# Design review: a nanobody against a thiol:disulfide interchange protein

The nanobody covers a surface formed by two helical segments, neighbouring strands and a loop on a thiol:disulfide interchange protein from Planctomycetota. Aromatic and aliphatic side chains lie there among glutamines and charged residues.

Target sequence: MLRFAALMIFAFLDGSSSTAPAVTSSKEQPLPYEVAYKKAQDEKKPLVVLVGADWCAACKSMKSNTIVPMSQSGQLKEVIYTQVDKDAQPELASQVMQGNTLPQIVVFCQDDKGWKRFSLTGMQTERRVKELIGKAIEILPKRR

Starting nanobody: EVQLVESGGGLVQAGGSLRLSCVASGIDIDGSSLAWYRQPPGNERDWVATIMGPLTLYADSVKGRFTVSRDNAKNTLYLQMNSLEPEDTATYYCWDKSRKIWGQGTLVTVSS

The two are predicted to dock like this:
Amino acid sequence: MLRFAALMIFAFLDGSSSTAPAVTSSKEQPLPYEVAYKKAQDEKKPLVVLVGADWCAACKSMKSNTIVPMSQSGQLKEVIYTQVDKDAQPELASQVMQGNTLPQIVVFCQDDKGWKRFSLTGMQTERRVKELIGKAIEILPKRR
Amino acid sequence: EVQLVESGGGLVQAGGSLRLSCVASGIDIDGSSLAWYRQPPGNERDWVATIMGPLTLYADSVKGRFTVSRDNAKNTLYLQMNSLEPEDTATYYCWDKSRKIWGQGTLVTVSS
């Protein structure tokens, strides 16, 4: 007898505004770090981490003016993208960051010897982020 | 099939150092979510450290004294323990979160 819990039904507070939960996808919500790093490990792809905070105007600008356009143009399809909020996840952010400047974009990439780190601090353009990802991709083991 | 085997425990004086090993078989550690836990005598298991891809998180009680590393060629996770204190006395376990598998543990005793 398989009963998957009916707990899901409690979520309807105010009629049926079809509040579909955001799927953890690159489309609306980035993967949480814990999911993202496992996916990057398994698929042997670069892990791209944007560290920011809700109060950080430059961080919001980077998301809307750099990250979203790169995602829409397919420039992030060869990477696993995630975000870390410095206030919500302070220990995780401190491990990703070098220094205190926000935003930071950090690319981790696995080679035979382990993870390598590439980063930029401050507001960055699509060009600069693409170059950073390109450096990381160059160290990946050959797939063929 | 999947096994985690800890070793390197022993008796050490306060202020000393010890390196623990966790050898994995049946899995690759670079594709696994591994952690170190410890169980002081008569107490519950406490989290010590977790490797999360390129990052390692540590419990506050061990930050700066303990370091996790891995050797993919030997399929081994390490815990380097420095500046040991009597409260570090415990059985240390390697934990695979994905498979919910514990090793058998290795005892560390720190004498004052």

Numbering is sequential along each chain and follows no antibody scheme. The target's helices supply Y33 through D42 and E91 through V96, its strands include F108, Q110 and W115, and the loop carries D112. Every structure and binding outcome here is computed, and none is measured. Each trial modifies the current lead, which is initially the starting nanobody.

## 1. G31V+L55F

Binder G31, in CDR1, grazes target Q41 and D42, while L55, in CDR2, rests against target Y33, L92, Q95, V96 and F108. The prediction for G31V+L55F is that binding is sharply down, so the lead stays. No reliable pose emerges. Phenylalanine may be too bulky for the leucine's site, though the valine could also be responsible.

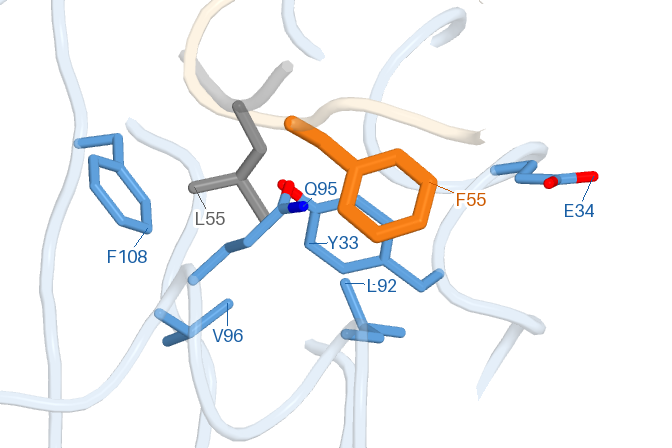
Binder L55F, with the old side chain gray and the new one orange, among target Y33, L92, Q95, V96 and F108 in blue. Here and below, any dashes link polar atoms that lie close in one sampled model; a bond that most other predictions lack is treated as absent in the text.

## 2. D30L+P54E

Binder D30, in CDR1, lightly contacts target Q41 and Q110, and P54, in CDR2, sits against target F108 and W115. I'd call D30L+P54E a heavy loser for predicted binding, and it is dropped. The bound geometry is uncertain, but burying a carboxylate against aromatic rings would probably be costly.

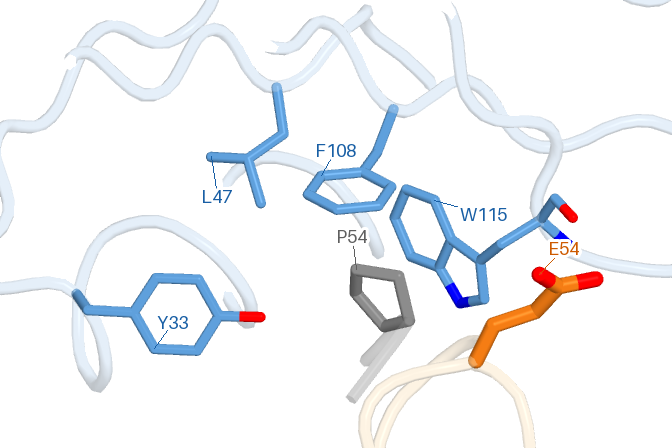
Binder P54E, overlaid on the lead's pose, with target Y33, L47, F108 and W115.

## 3. S32Y+G53K

Binder S32, in CDR1, just reaches target Q41, and G53, in CDR2, skims target Y37, Q41 and W115. If S32Y+G53K goes ahead, the current lead is expected to remain much the better binder, so it is kept. The variant cannot be placed with confidence. Both replacements add considerable bulk where room may be scarce.

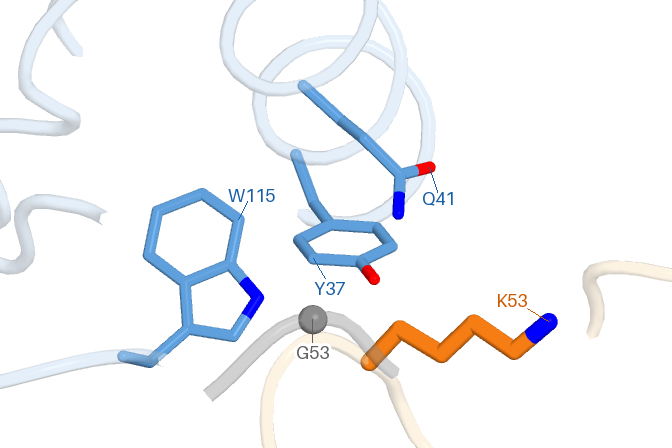
Binder G53K beside target Y37, Q41 and W115.

## 4. S32L+P54M

Binder S32 lies at the fringe of target Q41, and P54 covers target F108 and W115. Modelled binding, given S32L+P54M, drops steeply, and the lead stands. There is no dependable pose. Methionine keeps position 54 nonpolar, which hints that proline's compact, rigid ring matters, although S32L clouds that reading.

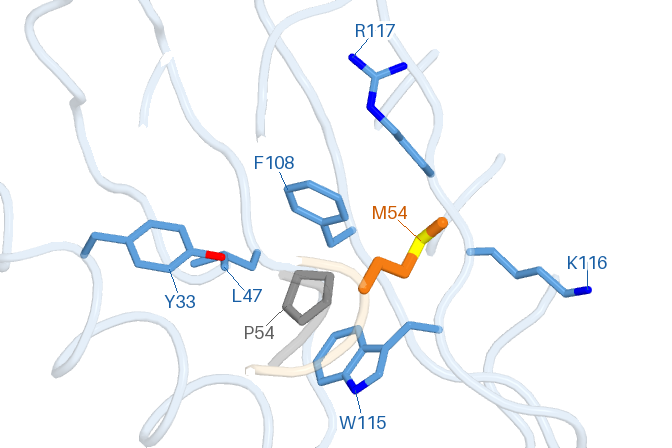
Binder P54M near target Y33, L47, F108 and W115.

## 5. D30N+M52A

Binder D30 brushes target Q41 and Q110. In CDR2, M52 lies against target Y33, E34 and Y37, and its backbone hydrogen-bonds to Y33. The computed call for D30N+M52A is that binding is up, and this becomes the current lead.

The pose shifts. N30 hydrogen-bonds to target Q110 through both backbone and side chain, and also to the backbone of D111 and D112. A52 keeps the Y33 bond and Y37 contact, while binder L55 leaves target F108. Removing a negative charge near the target's aspartates may help, as may trimming position 52; the effects are not separated.

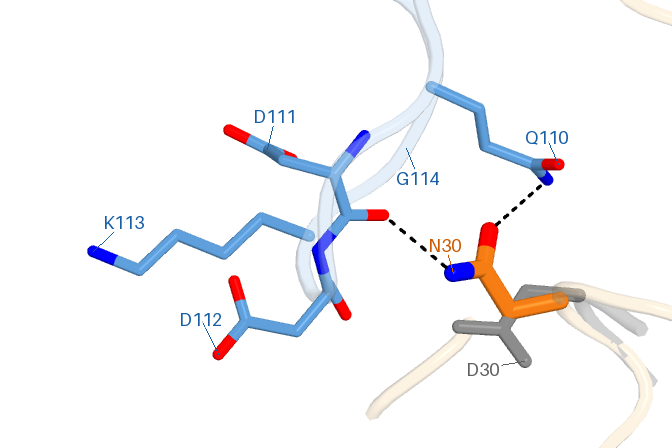
Binder D30N, with the old binder overlaid on the new pose, beside target Q110, D111 and D112.

## 6. N30S+G53V

Binder N30 hydrogen-bonds to target Q110, D111 and D112, while G53 makes glancing contact with target Y37, Q41 and W115. I'd call N30S+G53V a loser by a wide margin in predicted binding, leaving the lead unchanged. No trustworthy pose results. Serine may fall short of asparagine's partners, and branched valine may strain a turn that suits glycine.

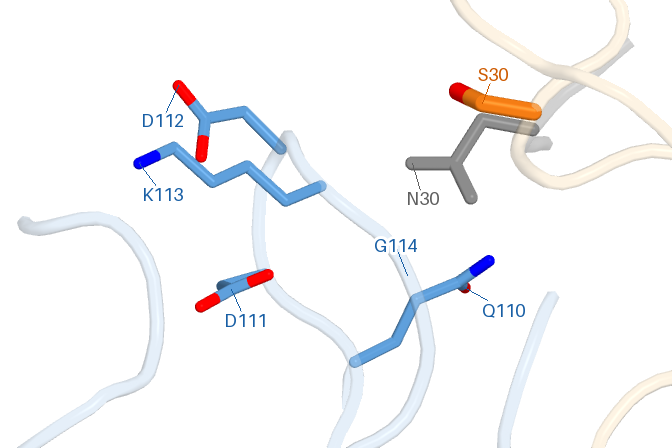
Binder N30S, overlaid on the lead's pose, near target Q110, D111 and D112.

## 7. N30L+G31R+S98D

Binder N30 bonds to target Q110 through D112, G31 grazes target Q41 and Q110, and S98, in CDR3, just reaches target K38. If N30L+G31R+S98D goes ahead, the current lead is predicted to be outperformed, so all three replacements are carried forward.

L30 retains the backbone bond to target Q110 and leans on D112. R31 lies against target K44 and Q110, hydrogen-bonding to the latter. D98 forms a salt bridge with target K38, though it also approaches the like-charged D42. Together, the new interactions seem to outweigh the lost asparagine bonds.

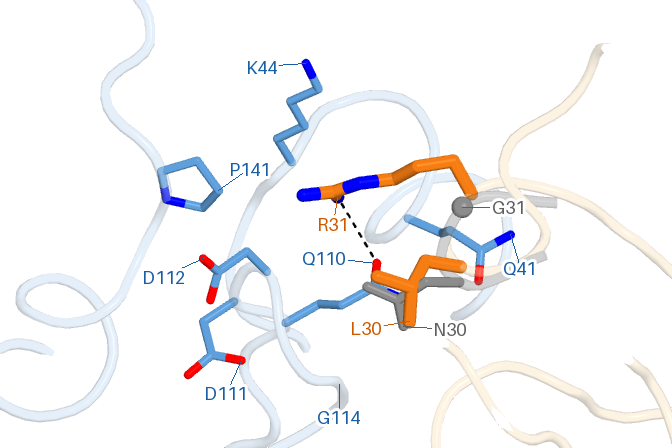
Binder N30L+G31R with target Q41, K44, Q110 and D112.

## 8. L55I+L57I

In the lead's CDR2, L55 contacts target Y33, Q95 and V96, and L57 contacts target E34 and L92. Predicted binding, given L55I+L57I, drops, so both leucines stay.

I55 keeps those partners and adds target L92, but I57 only brushes E91 and L92. Binder T56 loses a hydrogen bond to target Q95, and binder D98 is no longer close to target D42. Branching nearer the backbone may spoil the fit of this stretch against the helix.

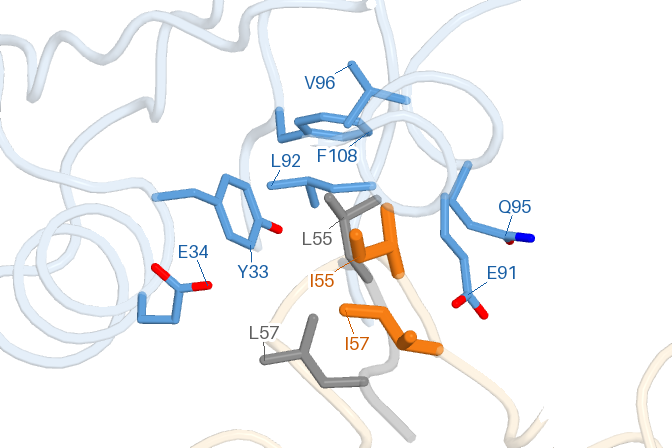
Binder L55I+L57I among target Y33, E34, E91, L92, Q95 and V96.

## 9. S33P+L55I+D98Q

Binder S33, in CDR1, skims target Y37, K38 and Q41. L55 meets target Y33, Q95 and V96, and D98 pairs with target K38. The call for S33P+L55I+D98Q is that modelled binding is far down, and the lead holds. The pose is unresolved. Since L55I was compatible with a defined pose in trial 8, suspicion falls more on proline's backbone restriction or the loss of the salt bridge.

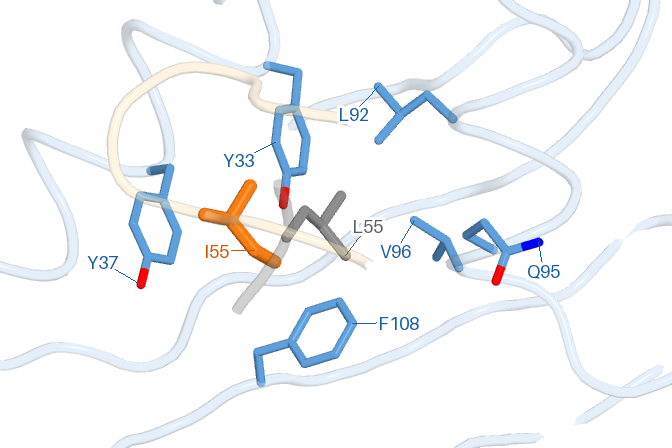
Binder L55I with target Y33, L92, Q95 and V96.

## 10. I51V+G53H

In CDR2, binder I51 scarcely contacts target Y37, and G53 lies lightly against target Y37, Q41 and W115. I'd call I51V+G53H a major loser for computed binding, and it is set aside. No credible pose is available, but adding a ring at position 53 looks more disruptive than removing a carbon at 51.

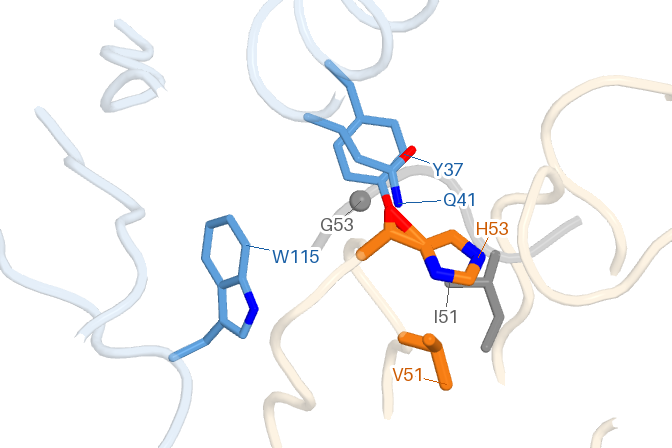
Binder I51V+G53H near target Y37, Q41 and W115.

## 11. S33A+P54S+D98P

Binder S33 grazes target Y37, K38 and Q41, P54 nestles against target L47, F108 and W115, and D98 bridges to target K38. Should S33A+P54S+D98P go ahead, the current lead is predicted to bind far better than the variant, so it stays. The variant's placement is unreliable. It gives up both a nonpolar ring and a charge pair, and either could matter.

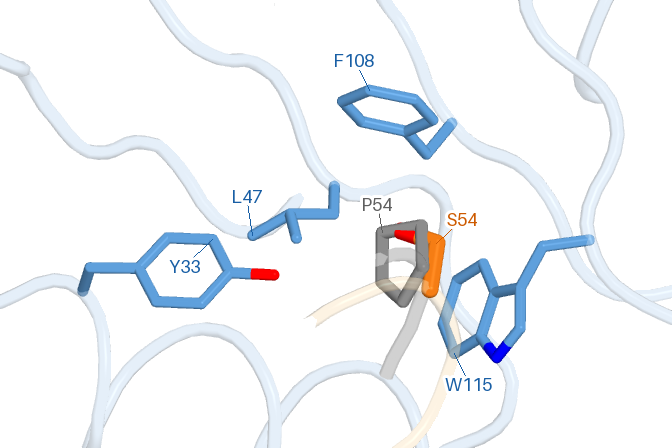
Binder P54S, overlaid on the lead's pose, with target Y33, L47, F108 and W115.

## 12. S33D+G53N

Binder S33 and G53 both brush target Y37 and Q41, with S33 also near K38 and G53 near W115. Expected binding, given S33D+G53N, falls sharply, and neither is kept. No firm pose shows whether the aspartate reaches target K38. Crowding, or the cost of stripping water from polar groups, is a plausible cause.

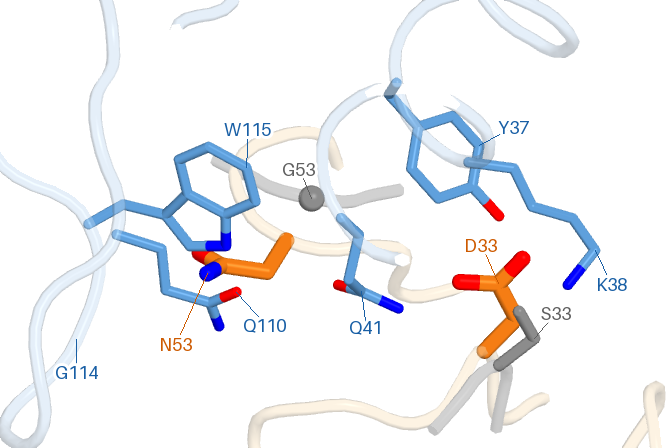
Binder S33D+G53N, overlaid on the lead's pose, beside target Y37, K38, Q41 and W115.

## 13. L30N+S32N+L57S

Binder L30 bonds through its backbone to target Q110 and touches D112. S32 grazes target Q41, and L57 rests on target E34 and L92. The prediction for L30N+S32N+L57S is that binding is down, so the lead is retained.

In a shifted pose, N30's backbone bonds to target Q41, N32 skims Y37 and S57 meets Q95. Binder R31 trades target Q110 for Y37 and D42, binder S33 gains a bond to Y37, and P54 loses target L47. Asparagine at 30 was part of a gain in trial 5, so its value probably depends on its neighbours; lost leucine packing at 57 may also contribute.

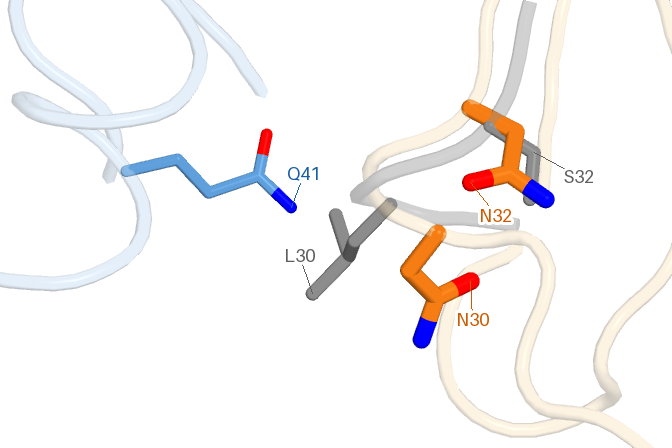
Binder L30N+S32N, with the old binder overlaid on the new pose, near target Q41.

## 14. S32N+L55N

Binder S32 has faint contact with target Q41, while L55 sits against target Y33, Q95 and V96. I'd call S32N+L55N a severe loser for predicted binding, and the lead carries on. No convincing pose forms. S32N allowed one in trial 13, which points tentatively to the polar amide at 55 being unsuited to a largely nonpolar site.

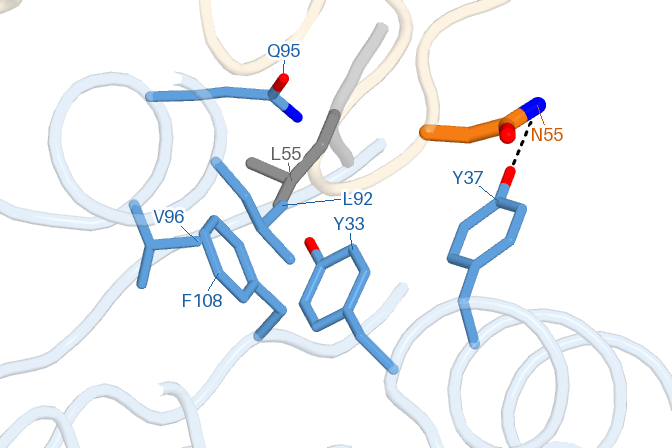
Binder L55N among target Y33, L92, Q95 and V96.

## 15. S33L+A52D+L57M

Binder S33 lightly meets target Y37, K38 and Q41. A52 touches target Y37 and bonds through its backbone to Y33, and L57 contacts target E34 and L92. If S33L+A52D+L57M goes ahead, the current lead is expected to be by far the stronger binder, so it remains. The geometry is uncertain. Aspartate beside target Y37 and near acidic E34 is a likely liability, though either other replacement could contribute.

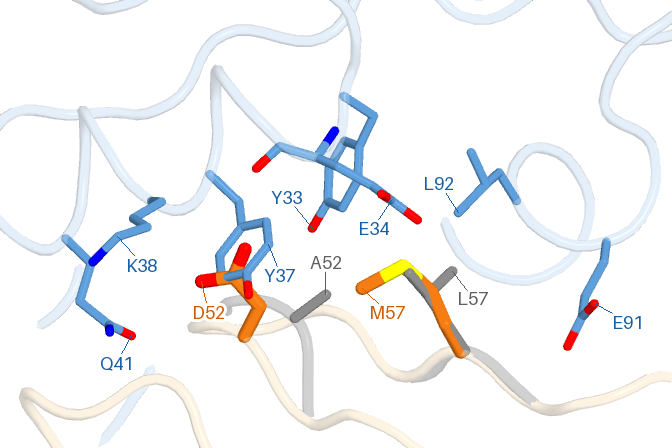
Binder A52D+L57M, overlaid on the lead's pose, with target Y33, E34, Y37 and L92.

## 16. S32D+L55Y

Binder S32 borders target Q41, and L55 fits against target Y33, Q95 and V96. Computed binding, given S32D+L55Y, drops heavily, and the pair is discarded. No secure pose is found. As with phenylalanine, an aromatic ring at 55 may be too large, but the added charge at 32 offers another explanation.

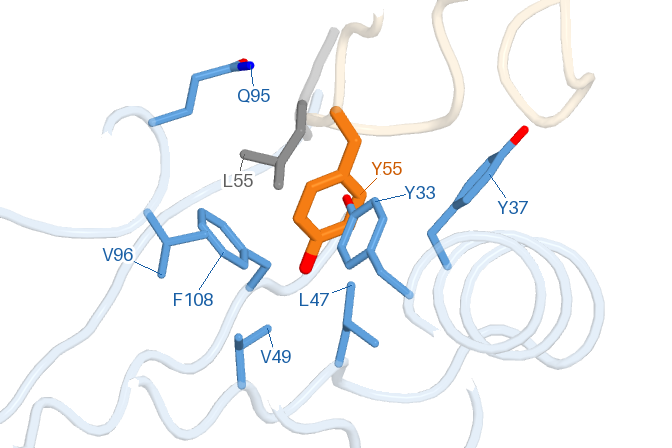
Binder L55Y, overlaid on the lead's pose, near target Y33, Y37, Q95, V96 and F108.

## 17. P54Q+T56S

Binder P54 lies against target L47, F108 and W115, and T56, also in CDR2, hydrogen-bonds to target Q95 through backbone and side chain. The call for P54Q+T56S is that predicted binding is far down, and the lead is unchanged. The variant lacks a reliable pose. Serine preserves the hydroxyl, so losing proline seems the likelier cause.

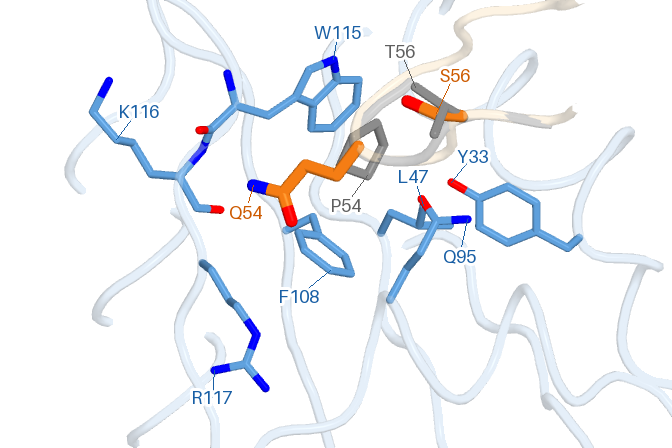
Binder P54Q+T56S, overlaid on the lead's pose, with target L47, Q95, F108 and W115.

## 18. R31Y+Y58H

Binder R31 contacts target K44 and Q110 and hydrogen-bonds to the latter, while Y58, in CDR2, has no consistent target contact. I'd call R31Y+Y58H a winner for predicted binding, and it becomes the current lead.

Y31 rests on target Q110, and its backbone bonds to Q41. H58 hydrogen-bonds to target E91 through both backbone and side chain. The smaller ring may suit this acidic edge better, but neither replacement is tested alone.

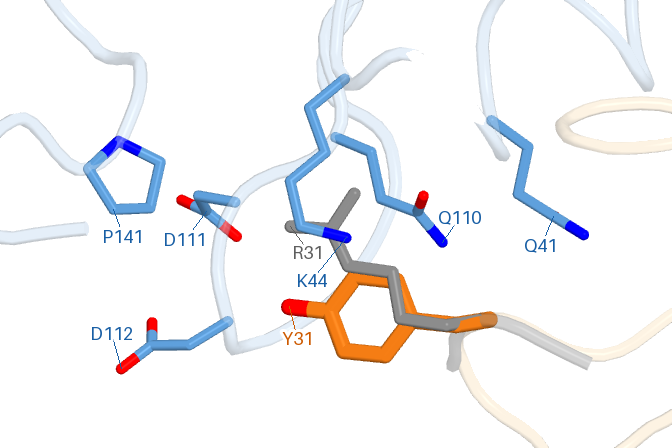
Binder R31Y beside target Q41, K44 and Q110.

## What this target wants from a binder

The best design overall comes from trial 18 and carries D30L+G31Y+M52A+Y58H+S98D relative to the start. It is predicted to bind far better than the starting nanobody, with a confidently modelled interface.

Final sequence: EVQLVESGGGLVQAGGSLRLSCVASGIDILYSSLAWYRQPPGNERDWVATIAGPLTLHADSVKGRFTVSRDNAKNTLYLQMNSLEPEDTATYYCWDKDRKIWGQGTLVTVSS

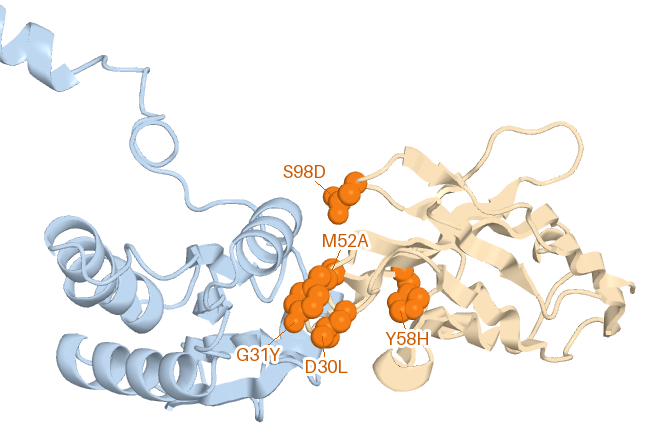
The final complex, with the target pale blue, the binder pale orange and side chains that differ from the start shown as orange spheres.

The predictions favor a compact, mostly nonpolar CDR2 at the centre. Binder A52 meets target Y33 and Y37, G53 stays small, and P54 covers target L47, F108 and W115. Leucine at 55 fits target Y33, L92, Q95 and V96, and leucine at 57 lies on E34 and L92.

Around that centre, they favor polar partners: binder T56 for target Q95, H58 and framework K63 for target E91, and D98 for target K38. In CDR1, L30 and Y31 provide packing against target Q110, while the backbone of binder positions 30 to 32 hydrogen-bonds to Q110 or Q41.

The predictions argue against replacing binder G53 or P54, putting aromatic or polar residues at 55, placing an acid at 52, or giving up leucine at 57. Every variant that alters S32 or S33 also fares worse. Because replacements always come in groups, these cautions are inferences, and they are firmest at positions 53 and 54, where chemically varied alternatives all accompany large predicted losses.